# Minibinder interface with a Streptomyces tetratricopeptide repeat protein

Target, a tetratricopeptide repeat protein from Streptomyces: MTRVEEEATAGEMTNGTAGEAAQAGKAAEATEATEATEATDGGTDQPSPPLVPCPVPLCGTPNDPDAATCSACDTPLFGYGRLRLYPDYLFNQGLAAARDNRLTAARDCFAAVVHWCPTDTEARNALALASLQLGDRDSARWHWQEVLRRRSGDRRAASGLSRLDRDPG

Starting binder: MKKFLTKEEIERLKKLLEEMRKYYKMLSEKFKEEDKNPDDDFFEFLNEIKEIKMKIRILSEKIEKILRKAGIDSLD

Backbone model:
């Protein structure tokens, strides 16, 4: 699972009055495993995906990556499959929420990715932007500064900080 | 000696494995619930998943300690 990089630019919210004002507030469309994500297993005709060993100690039986249960020990694997790719799933969920103008949900998704992967500058940039869209300028500044501390040439973080300096609130 | 597991250690290992499978079941149920109601308190969902992941990690470490003490090969 890789991230949908082009729309990671929730930072596409330029100063130009983006139109995503209102909230979308819908309970649907969270089936991101089928639409918003890379289709690692869309039922398409592709090379056999690598098998995933059951995570239970002493089992380790190879299973399809999307298996609902282990073929040998019956352990439910649906949640493990989600957790195994969770940062990428969660980042894509954050992107989908941002596109729907569900800014709190988007910010929480990106915050969770950053919590699990503190060095993930892509997720931290998205978190900074979502924080700004929710009015939390201090968090946005802190996160963009943290990105630049780790990657001094990061254009998104530099652009975000410039945006904050032009618009003091 | 290194393959010597006491009866108590075997029973403890069985209990740990059973408990670990319960947490994997809970993990699956939580993701299914989130898929049905994605607008629920998302932060609470993330905390619950993090807790379940931590429990599984702790159980795995306990199981590995028992297996290593008995000289059973680690899962590298």
């Amino acid at each position: 699972m890789t991230r949908v990089e082009e729309e990671a630019t929730a930072g596409e919210m330029t100063n130009g009055t983006a139109g995503e004002a209102a909230q979308a507030g819908k309970a649907a469309e969270a089936t991101e495993a089928t639409e918003a994500t890379e289709a690692t297993d869309g039922g398409t005709d592709q090379p056999s995906p690598p098998l995933v060993p059951c995570p239970v100690p002493l089992c380790g039986t190879p299973n399809d990556p999307d298996a609902a249960t282990c073929s040998a020990c019956d352990t439910p694997l649906f949640g493990y499959g989600r957790l195994r790719l969770y940062p990428d799933y969660l980042f894509n969920q954050g992107l989908a929420a941002a596109r729907d103008n569900r800014l709190t949900a988007a910010r929480d998704c990106f915050a969770a990715v950053v919590h699990w992967c503190p060095t993930d500058t892509e997720a931290r940039n998205a978190l900074a932007l979502a924080s700004l869209q929710l009015g939390d300028r201090d968090s946005a500044r802190w996160h963009w500064q943290e990105v630049l501390r780790r990657r001094s040439g990061d254009r998104r973080a530099a652009s975000g900080l410039s945006r904050l300096d032009r618009d003091p609130g | 000696m290194k393959k010597f597991l006491t009866k108590e250690e075997i029973e403890r290992l069985k209990k740990l494995l059973e408990e670990m499978r319960k947490y994997y079941k809970m993990l699956s149920e939580k993701f299914k619930e989130e898929d049905k109601n994605p607008d629920d308190d998302f932060f609470e969902f993330l905390n619950e998943i993090k807790e379940i992941k931590m429990k599984i990690r702790i159980l795995s470490e306990k199981i590995e300690k028992i297996l290593r003490k008995a000289g059973i090969d680690s899962l590298d």

All structures and binding effects described here were predicted by computation, not measured.

## Binder helix 1 and the following loop

The first mutant was p.Arg21Gln/p.Lys25Arg/p.Pro38Ser/p.Asp39Glu. Binder Arg21 had hydrogen-bonded to target Thr75, Lys25 lay against target Pro76, and Pro38 and Asp39 were near target Ala27. This binder was predicted to underperform the parent sequence, here the starting design. It docked differently, with Gln21 and Arg25 only grazing the target and both loop positions detached. No single mutation could be blamed.

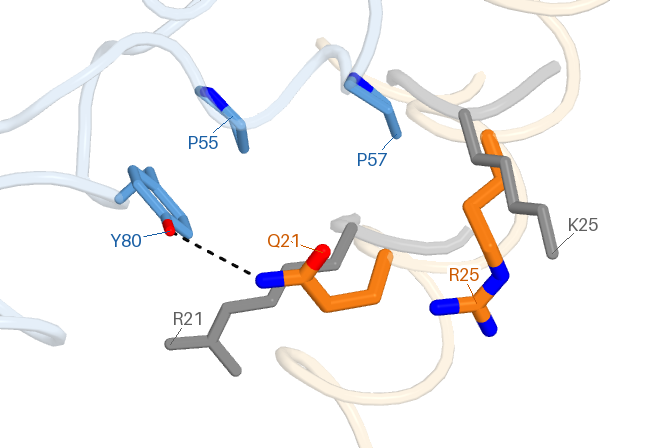
p.Arg21Gln/p.Lys25Arg near target Pro55, Pro57 and Tyr80, the old binder overlaid on the new pose, with old side chains gray, new ones orange and target residues blue. Each close-up shows one of several predicted models, with close polar atoms joined by dashes; the text counts only contacts that most of the models share.

In p.Leu17Ser/p.Lys25Leu/p.Asp35Ala/p.Phe43Tyr, the first three original residues had touched target Pro57, Pro76 and Arg82, respectively, while Phe43 had no steady partner. Modeling suggested much looser binding and gave no reliable placement. Losing the salt bridge from binder Asp35 to target Arg82 may have contributed.

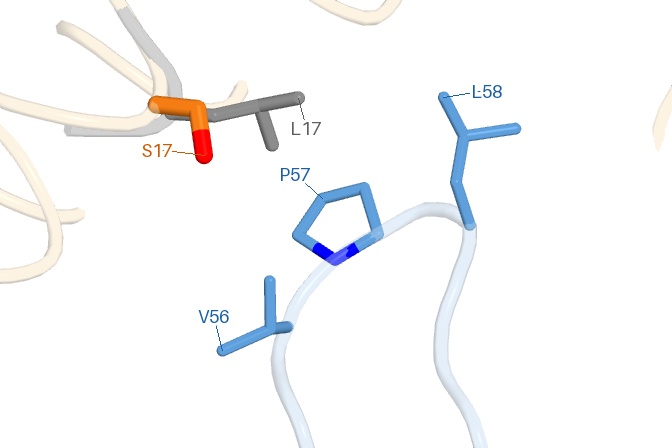
p.Leu17Ser overlaid on the parent pose, near target Val56, Pro57 and Leu58.

## Binder helix 2 and the target's Phe78 patch

Binder Lys50 had only brushed target His115 before p.Lys50Gln. The variant was predicted to perform worse than the parent sequence. Gln50 made no lasting contact and the pose shifted, suggesting that this position benefited from a long or positively charged side chain.

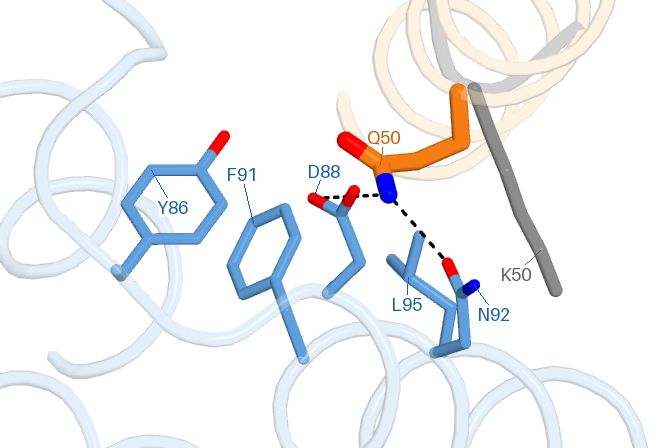
p.Lys50Gln near target Tyr86, Asp88, Phe91, Asn92 and Leu95, with the old binder overlaid on the new pose.

Next came p.Ser28Asp/p.Ile49Leu. Binder Ser28 had hydrogen-bonded to the backbone of target Phe78 and Gly79, and Ile49 rested on target Trp116. This binder outperformed the parent sequence in the prediction and replaced it. Asp28 kept the backbone bonds, while Leu49 reached target Leu83 and Tyr86 as well as Trp116. A carboxylate can accept bonds from backbone amides, and leucine may have fitted the hydrophobic surface better, but their contributions were not separated.

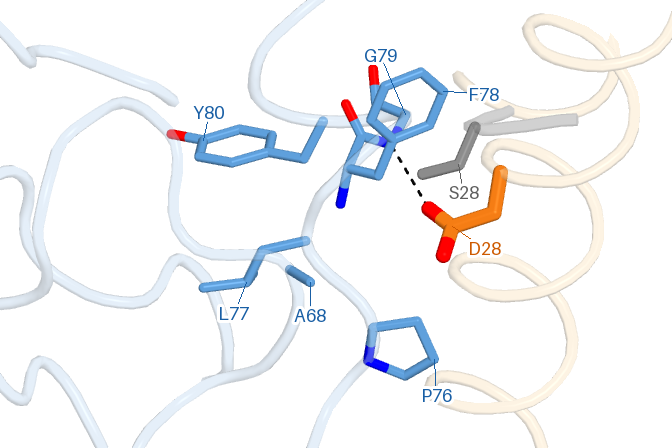
p.Ser28Asp beside target Pro76, Leu77, Phe78, Gly79 and Tyr80.

Binder Phe43, by now lying against target Asp108 and Ala112, was changed by p.Phe43Ile. The modeled complex suggested tighter binding, and this mutant became the parent sequence. Ile43 packed against target His115, so a compact branched side chain may have suited this helical surface better than a ring.

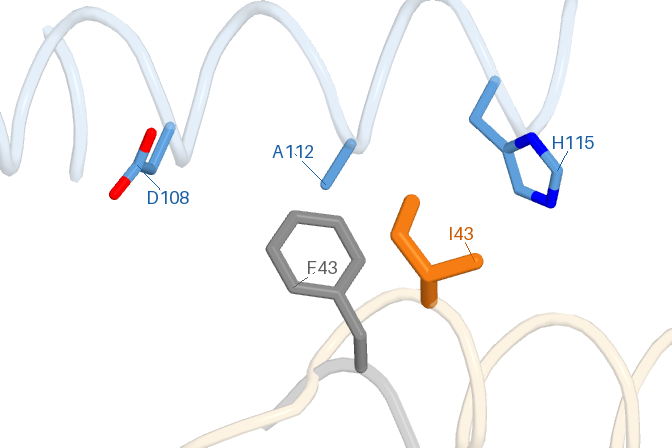
p.Phe43Ile with target Asp108, Ala112 and His115.

## The target's proline-rich loop and Tyr86 face

The mutant p.Arg21Met/p.Tyr24Phe/p.Lys25Ala/p.Asp35Gly altered four helix 1 residues. Binder Arg21 had bonded to target Thr75, Tyr24 lay on Pro55, Thr75 and Tyr80, Lys25 skimmed Pro76, and Asp35 paired with Arg82. The variant was predicted to perform far worse than the parent sequence, and no trustworthy pose emerged. It had again lost the salt bridge, along with other polar groups, and glycine could have weakened the helix.

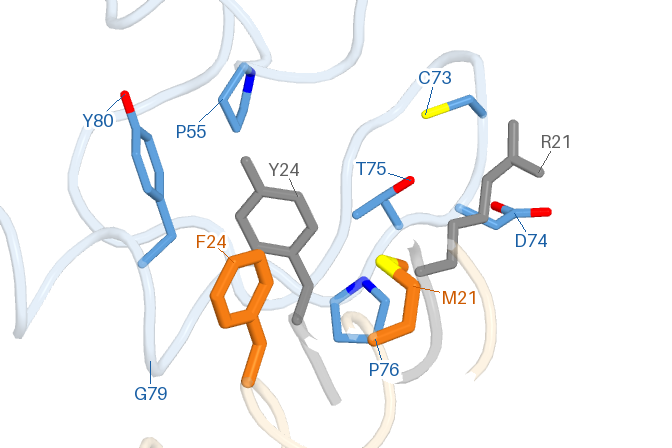
p.Arg21Met/p.Tyr24Phe overlaid on the parent pose, near target Pro55, Thr75, Pro76 and Tyr80.

The mutation p.Ile63Met replaced a binder residue that sat on target Pro57. The resulting binder was predicted to perform like the parent sequence and was not kept. Met63 covered the same proline, which apparently accepted either hydrophobic partner.

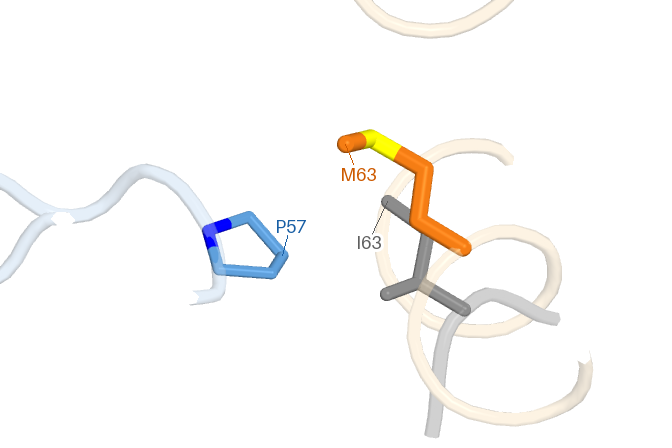
p.Ile63Met against target Pro57.

Before p.Leu17Ala/p.Phe42Pro, binder Leu17 had lightly touched target Val56 and Pro57, and Phe42 had grazed target Tyr86, Cys109 and Ala112. Modeling suggested no real change in binding, so the parent sequence stayed. Ala17 brushed target Leu58 and Pro42 settled on Ala112. Neither large side chain seemed essential.

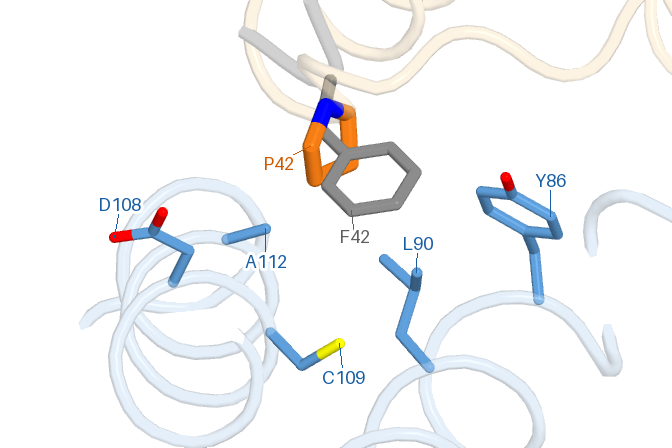
p.Phe42Pro near target Tyr86, Leu90, Cys109 and Ala112.

The mutation p.Phe31Ile removed a binder ring that had spanned target Gly79, Arg82, Leu83 and Tyr86. The variant performed far worse than the parent sequence in the prediction. Ile31 touched target Phe78, Gly79 and Arg82 but no longer Leu83 or Tyr86, and binder Leu49 also lost Leu83. Isoleucine probably lacked the reach and flat face needed to fill this site.

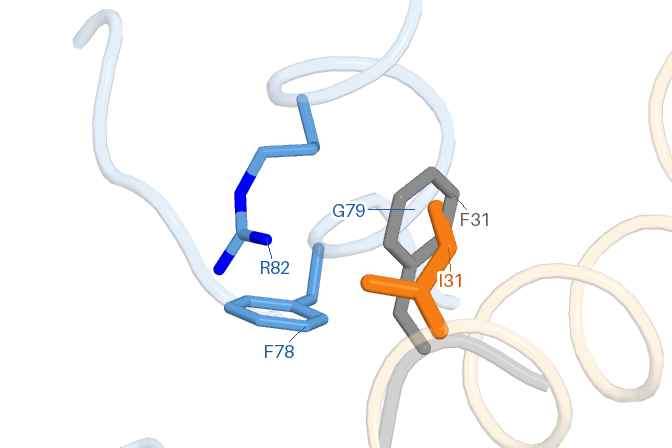
p.Phe31Ile near target Phe78, Gly79 and Arg82, with the old binder overlaid on the new pose.

## The target's His115 and Trp116 face

In p.Lys32Ile/p.Phe42Lys/p.Lys50Arg/p.Asp76Asn, binder Lys32 had rested on target Phe78, and Phe42 had only its light contacts. Lys50 had bonded to the backbone of target His115 and packed against His115 and Trp116, while Asp76 had no stable contact. This binder was predicted to outperform the parent sequence and was carried forward. Ile32 stayed on target Phe78, Lys42 lay along Leu90 and Ala112, and Asn76 remained free. Arg50 kept the backbone bond and Trp116 contact and gained a further hydrogen bond to His115. Arginine's extra donors offered one plausible explanation, though no mutation was isolated.

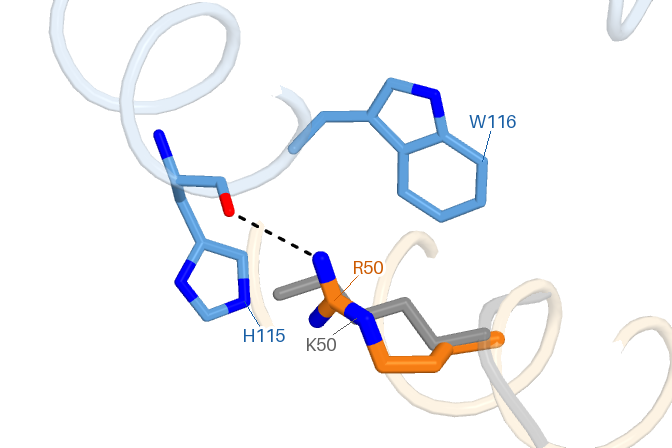
p.Lys50Arg with target His115 and Trp116.

## Contacts at target Thr75, Pro57 and Tyr86

The mutant p.Arg21Lys/p.Ile63Met changed binder residues that packed against target Thr75 and Pro57, respectively. The modeled complex suggested unchanged binding, and neither mutation was adopted. Lys21 bonded to the backbone of target Cys73 and touched Thr75 and Pro76, while Met63 stayed on Pro57. Both swaps conserved the original chemistry, which may explain the tie.

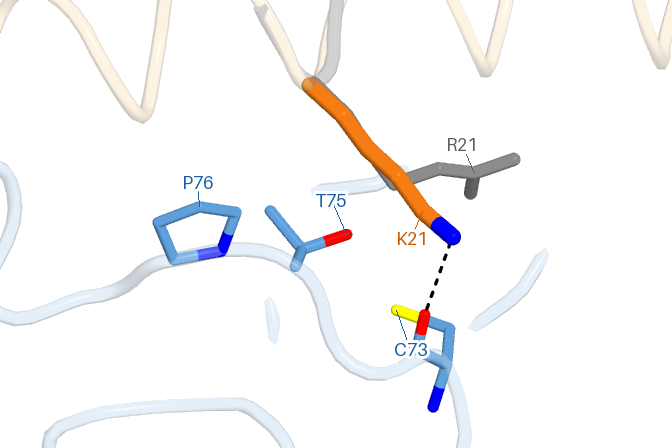
p.Arg21Lys with target Cys73, Thr75 and Pro76.

Binder Phe45 had packed against target Tyr86 before p.Phe45Met. The variant was predicted to perform worse than the parent sequence. Met45 scarcely reached Tyr86, although binder Leu49 regained contact with it. A flexible hydrophobic chain seemed a poor substitute for ring-to-ring packing.

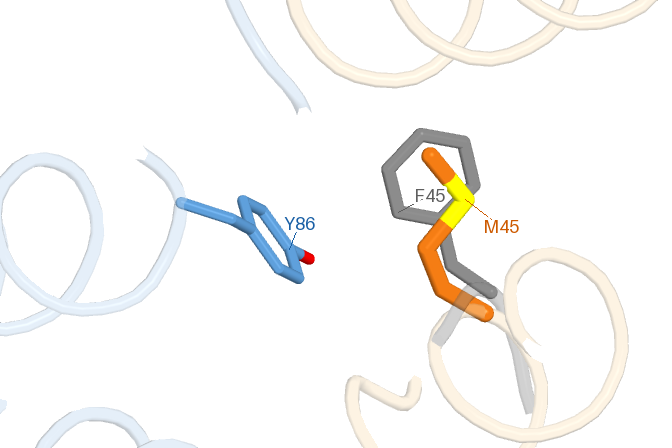
p.Phe45Met beside target Tyr86.

The mutation p.Ile63Met was then tried alone in the current parent sequence, where binder Ile63 still lay on target Pro57. The prediction again showed similar performance, and isoleucine stayed. Met63 held the same contact, and added packing by binder Leu17 and Glu64 on that loop brought no evident benefit.

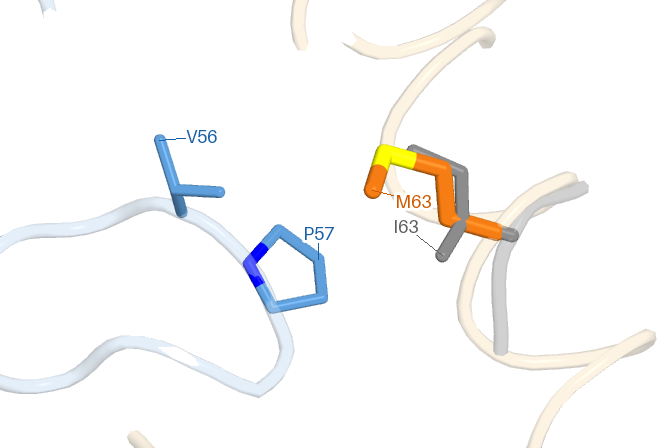
p.Ile63Met near target Val56 and Pro57.

In p.Arg21Lys/p.Lys30Gln, binder Arg21 had rested on target Thr75 and Lys30 had no consistent partner. Modeling suggested much looser binding, without a dependable pose. Since Lys21 had been tolerated earlier, suspicion fell on Gln30 or the combination, but the contacts did not explain the loss.

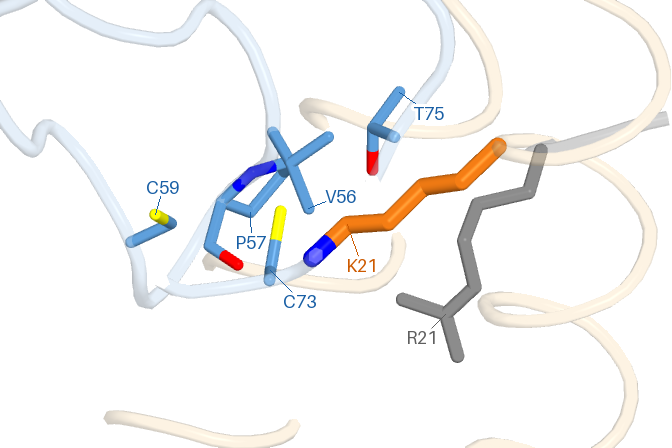
p.Arg21Lys overlaid on the parent pose, near target Val56, Pro57, Cys59, Cys73 and Thr75.

The mutation p.Phe45Asp returned to the binder ring that lay on target Tyr86. This variant was predicted to perform far worse than the parent sequence. Asp45 made no steady contact and the binder docked differently. A short, charged side chain probably offered even less to the tyrosine ring than methionine had.

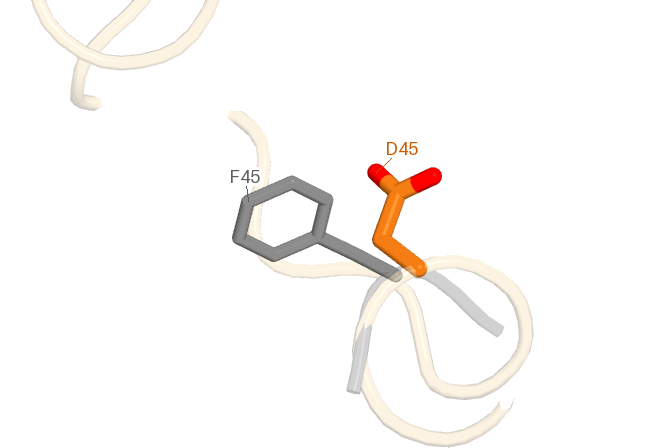
p.Phe45Asp with the old binder overlaid on the new pose and no target residue close enough to draw.

Next, p.Arg21Lys alone replaced the binder arginine on target Thr75. This binder was predicted to match the parent sequence and was not retained. Lys21 kept the Thr75 contact and bonded to the backbone of target Cys73. Either long basic residue seemed acceptable, which pointed further toward a role for Gln30 in the earlier loss.

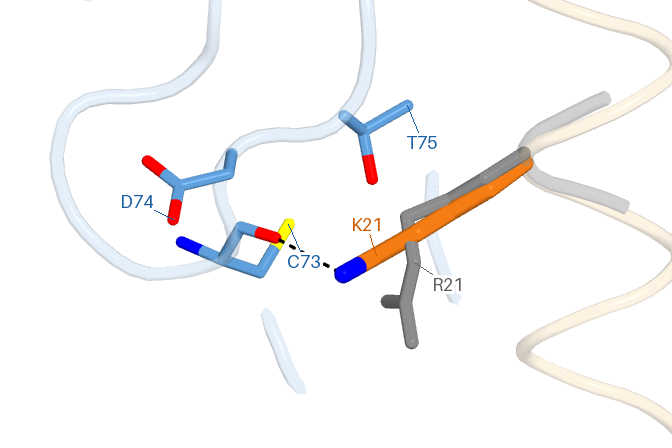
p.Arg21Lys with target Cys73, Asp74 and Thr75.

The mutant p.Arg21Lys/p.Leu75Ala paired that swap at the Thr75 contact with a change to binder Leu75, which had no stable target partner. Modeling suggested unchanged binding, and the parent sequence stood. Lys21 made the same contacts as before, and binder Ala75 stayed off the target, so this tail position appeared to matter little.

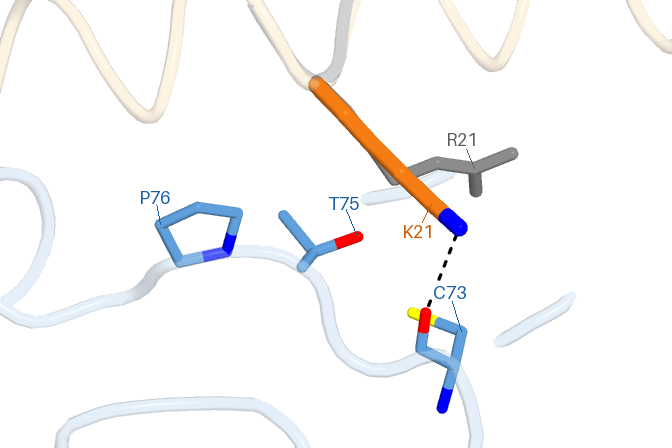
p.Arg21Lys, from the p.Arg21Lys/p.Leu75Ala mutant, with target Cys73, Thr75 and Pro76.

## The whole interface

The best design carried p.Ser28Asp/p.Lys32Ile/p.Phe42Lys/p.Phe43Ile/p.Ile49Leu/p.Lys50Arg/p.Asp76Asn. It was predicted to bind far better than the starting design, with a confidently modeled interface.

Final binder: MKKFLTKEEIERLKKLLEEMRKYYKMLDEKFIEEDKNPDDDKIEFLNELREIKMKIRILSEKIEKILRKAGIDSLN

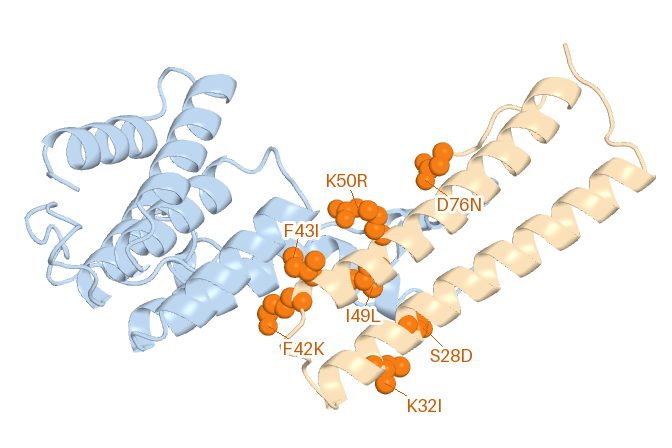
The final complex, with the target pale blue, the binder pale orange and side chains that differ from the start shown as orange spheres.

The predictions most clearly favored two aromatic residues on the binder: Phe31 across target Gly79, Arg82, Leu83 and Tyr86, and Phe45 against Tyr86. On the target's Ala112, His115 and Trp116 face, they favored branched hydrophobic side chains at binder positions 43, 46 and 49, and a long basic hydrogen-bond donor at 50. Of these, only Ile43 was shown to help on its own.

Along helix 1, the favored design kept binder Tyr24 on target Pro55 and Tyr80, a hydrogen-bond acceptor at 28 for the Phe78 and Gly79 backbone, Ile32 on Phe78, and Asp35 paired with Arg82. These roles rested on modeled contacts and combined mutations. Binder position 21 accepted arginine or lysine, and position 63 accepted isoleucine or methionine.

The predictions argued against replacing either key phenylalanine with a nonaromatic residue, placing glutamine at binder position 50, or removing several polar contacts from helix 1 together. They also counseled caution at binder Lys30, even though it had no steady contact with the target.